# Side-chain swaps in a minibinder against a Bacillota DUF1048 protein

The target, a DUF1048 domain-containing protein from Bacillota: MKNLFEKLIGSKKRYNDYKAEKEQLPQSCKDALHALEQYMWNFAKGENFMEVLENMLQLFKESSIEQLPLQDIMGNDPVEFANAIMAQYPEELWFIKSQEKLRLEIERLNNN

The starting design, a 69-residue minibinder: EIMRFVFFFNVQFEARMKSKGLLTEEVADDFSRRLQDVVDAKGPDKITPREAHRAAVRIQREILAELAQ

Modelled complex:
Amino acid sequence: MKNLFEKLIGSKKRYNDYKAEKEQLPQSCKDALHALEQYMWNFAKGENFMEVLENMLQLFKESSIEQLPLQDIMGNDPVEFANAIMAQYPEELWFIKSQEKLRLEIERLNNN
Amino acid sequence: EIMRFVFFFNVQFEARMKSKGLLTEEVADDFSRRLQDVVDAKGPDKITPREAHRAAVRIQREILAELAQ
């Protein structure tokens, strides 16, 4: 088993590489990605969130190389786009867990 | 891995086609199948995200042309 220090070094490098690559994007892509991050961060708490960020960054990077306008990167509804991405990482959906927690609590009260 | 990243291209394609009013289940399935064929032909361990995205963009152009006939 790798010790905690080795895991942290990998994670630190991963985060720094992400930040460095994000800074190379055109300004409009950086702004859009920042807005998506702020939205998604409110709903994502798992260890896989860095994977979501890295994949989204790569999508923006490749899209900018192809010179796609922002609408062609995300479509007309950025919330729908972000939600579709997050749906593939169910462990990241703490909002869904909050909904389930509410359902279970009310169900428990009804079943005294 | 590359499969999770390829999924992002499917989400992008569907969003783009929906904004154009051209999204159907058949169109989405066709894109996904063609992109998976490219990934499989190159090898999922060998294809890069850039190569996969370039294929995704090319496949979208092909589908749009076929729909316009």
């Amino acid at each position: 088993m790798k010790n905690l220090f080795e895991k942290l070094i990998g994670s630190k490098k991963r985060y720094n590489d992400y930040k460095a690559e994000k800074e190379q994007l055109p300004q409009s892509c950086k702004d859009a990605l920042h807005a998506l991050e702020q939205y998604m961060w409110n709903f994502a708490k798992g260890e896989n969130f860095m994977e979501v960020l890295e994949n989204m960054l790569q999508l923006f990077k490749e899209s900018s190389i192809e010179q796609l306008p922002l609408q062609d990167i995300m479509g007309n509804d950025p919330v729908e786009f972000a939600n579709a991405i997050m749906a593939q990482y169910p462990e990241e959906l703490w909002f869904i867990k909050s909904q389930e927690k509410l359902r279970l609590e009310i169900e428990r009260l009804n079943n005294n | 891995e590359i499969m999770r990243f390829v999924f992002f291209f499917n989400v992008q394609f569907e969003a783009r086609m929906k904004s154009k009013g051209l999204l159907t289940e058949e169109v989405a399935d066709d894109f996904s199948r063609r992109l998976q064929d490219v990934v499989d032909a190159k090898g999922p361990d060998k294809i890069t995200p850039r190569e996969a995205h370039r294929a995704a963009v090319r496949i979208q152009r092909e589908i749009l042309a076929e729909l316009a006939q």

The site was mostly helical, with hydrophobic target residues such as L59, I73, F81 and I85 among the acids E51, E62, E66, D72 and E80. The binder laid helix 1 across this surface, while helix 3 met the target around Q58 and E62. All structures were computer models, and the effects on binding were predicted from them, not measured.

## Round 1: Q12I

In simulations of the complex, Q12I was predicted to bind less favorably than the starting design. Q12, on helix 1, had rested against the target's L59 and I73 and hydrogen-bonded to S63. The variant could not be placed reliably, but isoleucine cannot make that bond, a plausible cause of the loss.

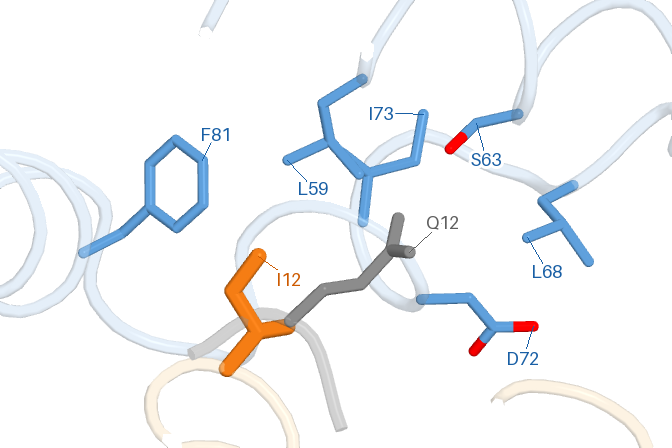
Q12I, with the old side chain gray, the new one orange, and target residues including L59, S63 and I73 blue. Here and below, any dashes link polar atoms that lie close in one sampled model; a bond that most other predictions lack is treated as absent in the text.

## Round 2: R4K+F7E+F8I

Predicted affinity for R4K+F7E+F8I was compromised. On helix 1, R4 had formed a salt bridge with the target's E51, F7 had covered Q88, and F8 had lain against N55, M56, I85 and Y89. Removing both rings may have cost too much packing, though no dependable arrangement emerged to show it.

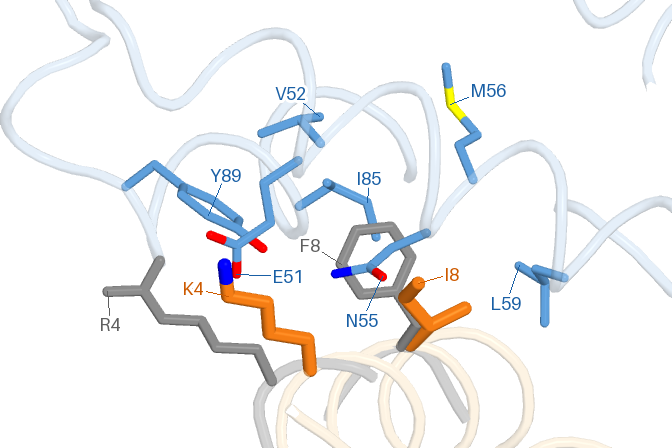
F8I+R4K, laid onto the earlier pose, near target E51, N55, I85 and Y89.

## Round 3: S19T+R50A

With S19T+R50A, the binder was predicted to underperform the starting design. S19 had touched the target's loop residue N76, and R50, on helix 3, had leaned on E62. The new binding mode was uncertain. Losing a positive charge beside an acid could have hurt, as could branching at position 19.

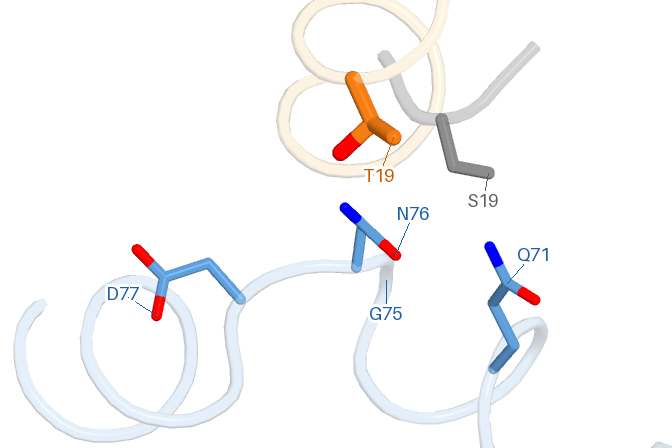
S19T beside target Q71, G75 and N76.

## Round 4: K18Y

The short version for K18Y was a prediction of worse binding, so the starting design stayed. K18, on helix 1, had paired with the target's E80. The model did not settle on a position for the variant, but a neutral tyrosine could not have replaced that salt bridge.

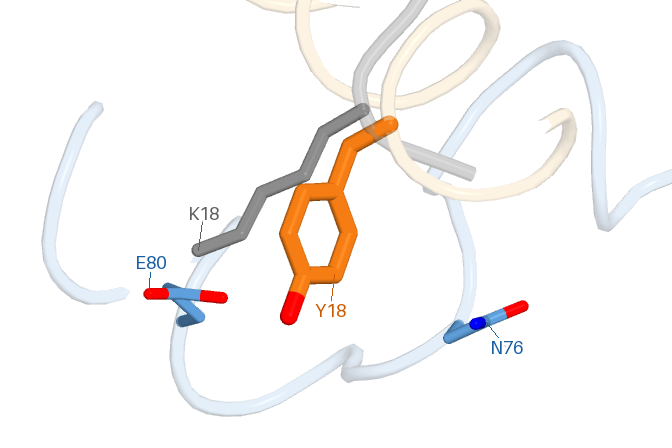
K18Y near target N76 and E80.

## Round 5: R4K+F8L

Modeling suggested that with R4K+F8L the binder gained affinity, and this became the best design so far. K4 only grazed the target's E51 and N55, giving up the salt bridge. L8 kept the phenylalanine's contacts with N55 and I85 but lost M56 and Y89.

These thinner contacts did not explain the gain. Leucine generally suits a helix better than isoleucine, which may account for the contrast with round 2, but that variant also carried F7E.

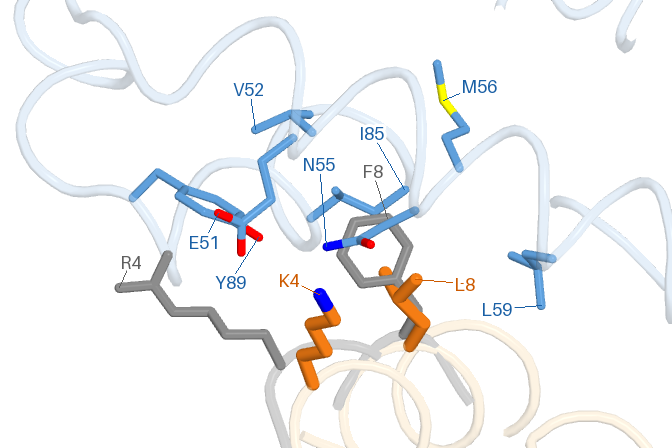
F8L+R4K facing target E51, N55, M56, I85 and Y89.

## Round 6: Q12F+H53R

The Q12F+H53R variant was predicted to bind far less favorably than the round 5 design. H53, on helix 3, had nestled against the target's E62, S63 and E66, so both swaps altered partners of S63. Phenylalanine lacks glutamine's hydrogen-bonding amide, and arginine may have fitted poorly despite its suitable charge. No trustworthy complex was available to check either idea.

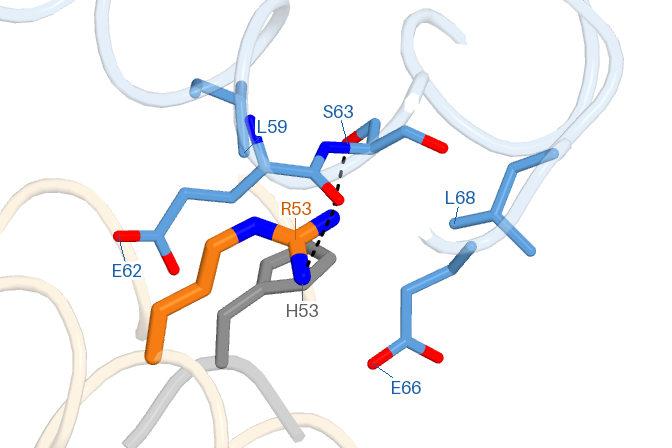
H53R among target E62, S63 and E66.

## Round 7: R50M

Computed affinity for R50M was severely compromised. In the best design so far, R50 both lay against the target's E62 and formed a salt bridge with it. Methionine is also long and flexible but uncharged, so the charge probably mattered, although the variant's placement was unresolved.

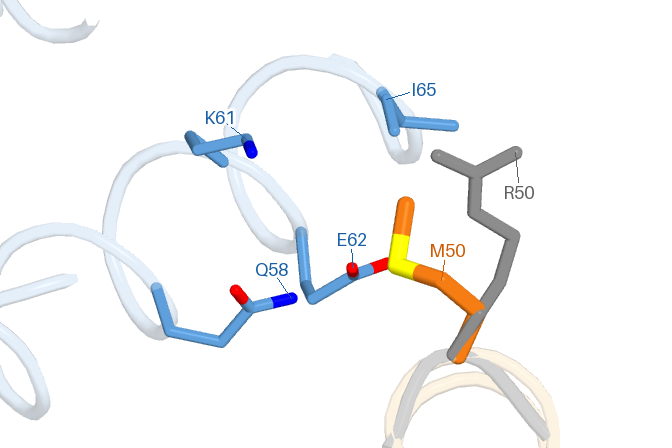
R50M, superimposed on the earlier pose, near target Q58, E62 and I65.

## Round 8: Q12W+R16K+R50T

With Q12W+R16K+R50T, the binder was predicted to fall far short of the best design so far, and it docked unconvincingly. R16, on helix 1, had formed a salt bridge with the target's D72, which lysine could in principle retain. Likelier liabilities were the bulky tryptophan beside target S63 and the lost charge beside E62.

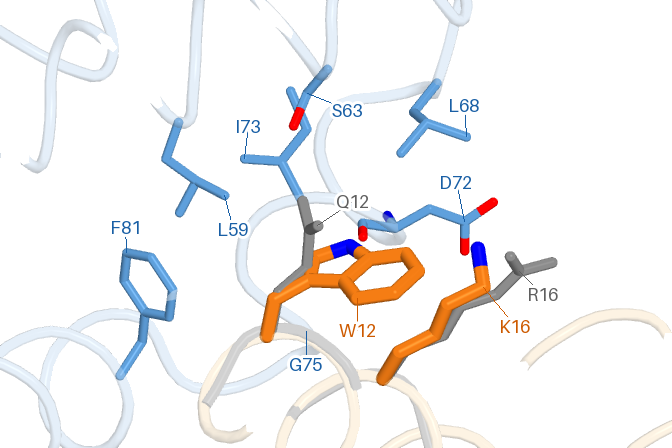
Q12W+R16K, laid onto the earlier pose, near target L59, S63, D72 and I73.

## Round 9: Q12R+S19H+R50V

In short, Q12R+S19H+R50V was expected to bind far worse. The original residues had engaged the target's S63, N76 and E62, respectively, and their replacements could not be located with confidence. Valine's inability to pair with E62 was consistent with round 7, though the other swaps may have contributed.

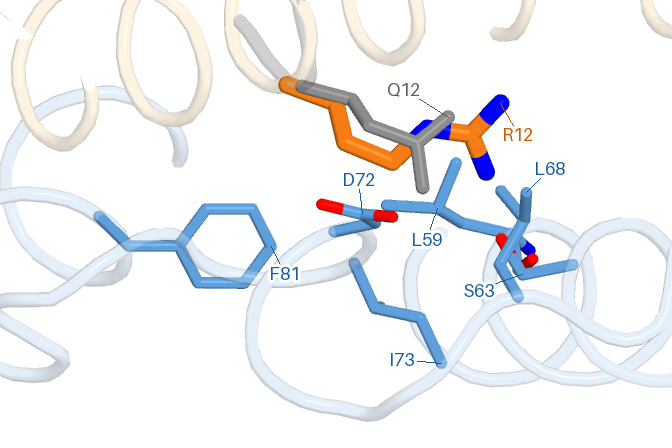
Q12R, superimposed on the earlier pose, beside target L59, S63 and I73.

## Round 10: A52V

Modeling suggested that A52V cost the binder affinity. A52, on helix 3, had no consistent contact with the target, and the variant's docking was uncertain, so contacts offered no explanation. The larger, branched valine may have disturbed the binder's own helix packing.

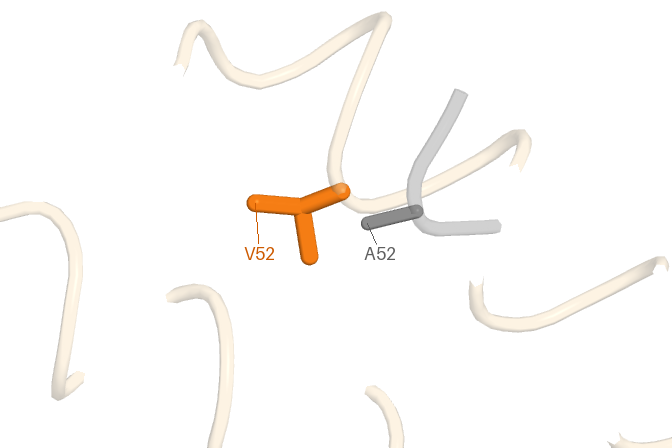
A52V, with no target residue close enough to draw.

## Round 11: R16T

In simulations, R16T was predicted to bind far more favorably than the round 5 design, and it was carried forward. Threonine gave up the salt bridge to the target's D72 but stayed against that residue and hydrogen-bonded to its backbone.

Elsewhere on the binder, Q12 also bonded to the D72 backbone, K20 took over the salt bridge, and A15 met the target's M74. The shorter side chain apparently let this stretch of helix 1 seat more closely.

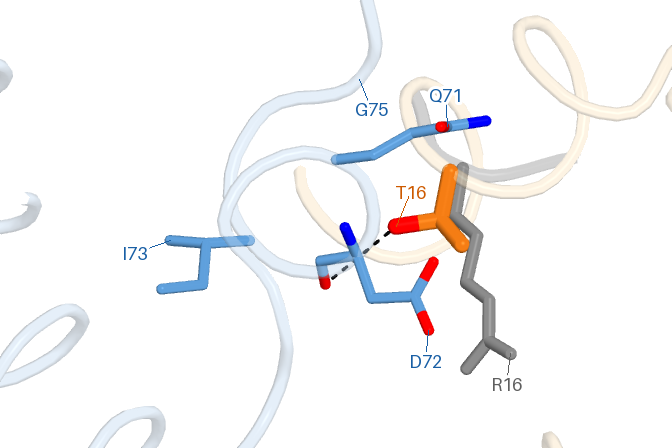
R16T beside target Q71, D72 and I73.

## Round 12: A15W

Predicted affinity for A15W was reduced. Alanine had sat against the target's M74, whereas tryptophan reached E80, F81 and A84. Meanwhile the binder's K18 lost both its packing and its salt bridge with E80. As in round 4, losing that pair went with a poorer prediction, and the added ring seemingly did not compensate.

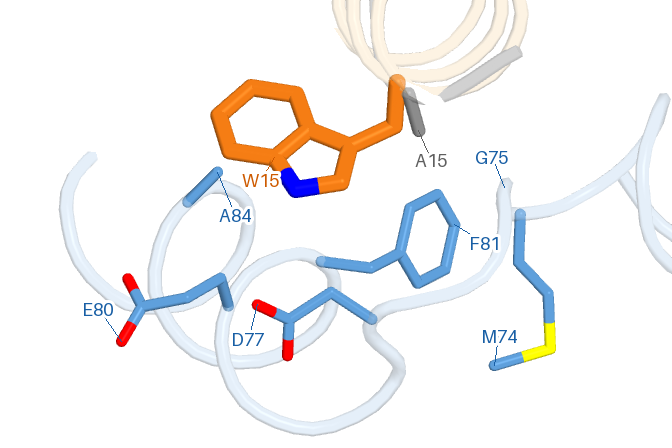
A15W near target M74, E80, F81 and A84.

## Round 13: R50N+Q60D

With R50N+Q60D, the binder was expected to underperform the best design so far by a wide margin, and its placement was unreliable. R50N removed the charge paired with the target's E62. Q60, also on helix 3, had only brushed the target's D72, but aspartate there could have added repulsion.

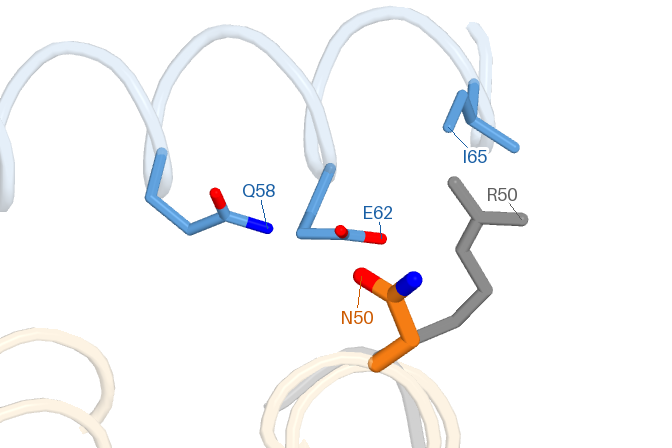
R50N, laid onto the earlier pose, near target Q58, E62 and I65.

## Round 14: F7Y+A15F+V57R

For F7Y+A15F+V57R, the forecast was essentially no change, and the round 11 design stayed. Y7 remained against the target's Q88 and added a hydrogen bond to the A84 backbone. F15 traded M74 for E80, F81 and A84, while R57, on helix 3, gained a salt bridge to E66 and contact with L68.

The binder's Q12 and T16, however, lost their bonds to the backbone of target I73 and D72, respectively, and K18 stopped packing against E80. Gains and losses may have cancelled.

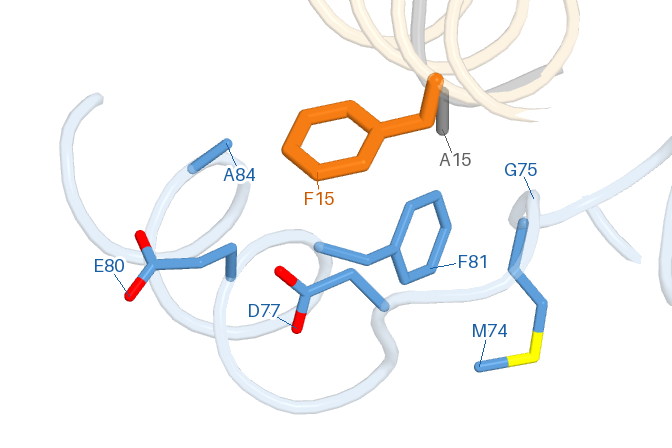
A15F facing target M74, E80, F81 and A84.

## Round 15: K4R+F7G+F9L

Modeling suggested that K4R+F7G+F9L raised affinity, making this the best design so far. The restored R4 paired with the target's E51, lay against Y89 and hydrogen-bonded to the Q88 backbone. G7 and L9 scarcely reached Q88 and L59, which the phenylalanines had covered, but the binder's V11 and F5, respectively, picked up those contacts.

Trimming the rings may have let helix 1 settle differently, or arginine may have supplied the gain. No swap was tested alone.

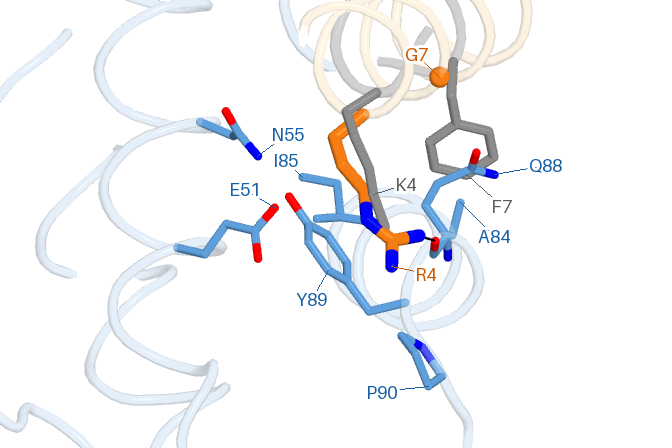
K4R+F7G near target E51, Q88 and Y89.

## Round 16: G7H+V11T+Q12F

The G7H+V11T+Q12F variant was predicted to bind less favorably than the round 15 design. T11 and the backbone of H7 hydrogen-bonded to the target's Q88, and F12 fitted against L59, L68 and I73. However, glutamine's bonds to S63 and the I73 backbone vanished, as did those from the binder's T16 and S19 to target D72 and Q71. A ring could therefore fit at position 12, but probably at the expense of this polar network.

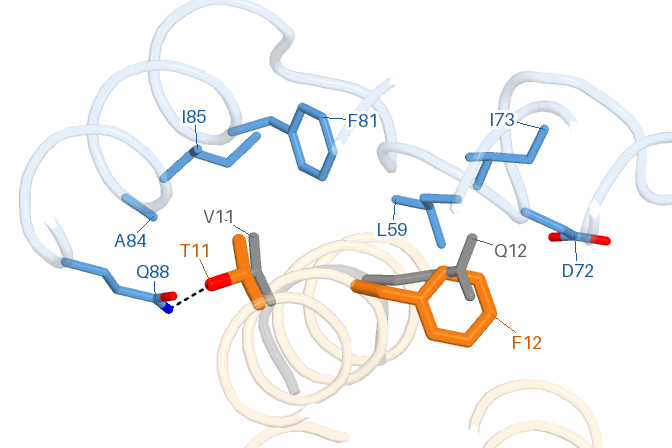
Q12F+V11T among target L59, I73, F81, A84 and Q88.

## The final design: F7G+F8L+F9L+R16T

The round 15 variant ranked best overall and was predicted to bind far better than the start, in a confidently modeled complex. Position 4 had returned to its original arginine.

Its sequence: EIMRFVGLLNVQFEATMKSKGLLTEEVADDFSRRLQDVVDAKGPDKITPREAHRAAVRIQREILAELAQ

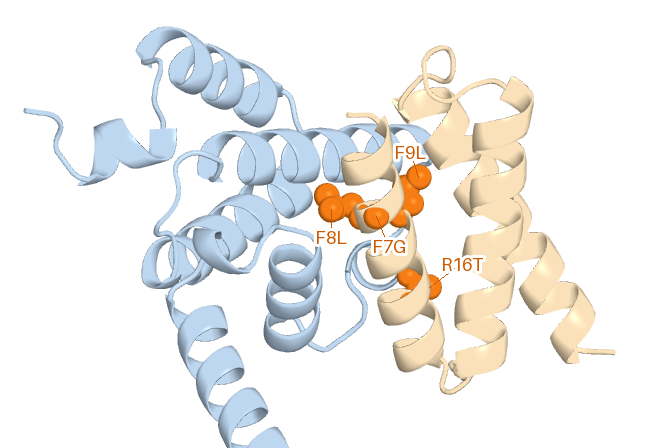
The whole final complex, with the target pale blue, the binder pale orange, and side chains that differ from the start as orange spheres.

## What this target wants from a binder

The predictions favored a helix 1 combining moderate hydrophobic packing with hydrogen bonds. The binder's F5 covered target Q58 and L59, L8 met N55 and M56, and V11 met F81 and A84. Glutamine suited position 12, bonding to the target's S63 and I73 backbone, and every variant replacing it ranked lower. The clearest single gain came from a short, polar threonine at 16, against the target's D72 backbone.

Around these, the predictions favored positive side chains facing the target's acids: R4 with E51, K18 with E80, K20 with D72, R50 with E62 and R54 with E66. Single swaps supported K18 and R50 directly.

They argued against removing those two charges, putting tryptophan at 15 or enlarging A52 to valine. Rings at 7 and 9 appeared dispensable, and new contacts brought no predicted benefit when existing hydrogen bonds around positions 12 and 16 were lost with them.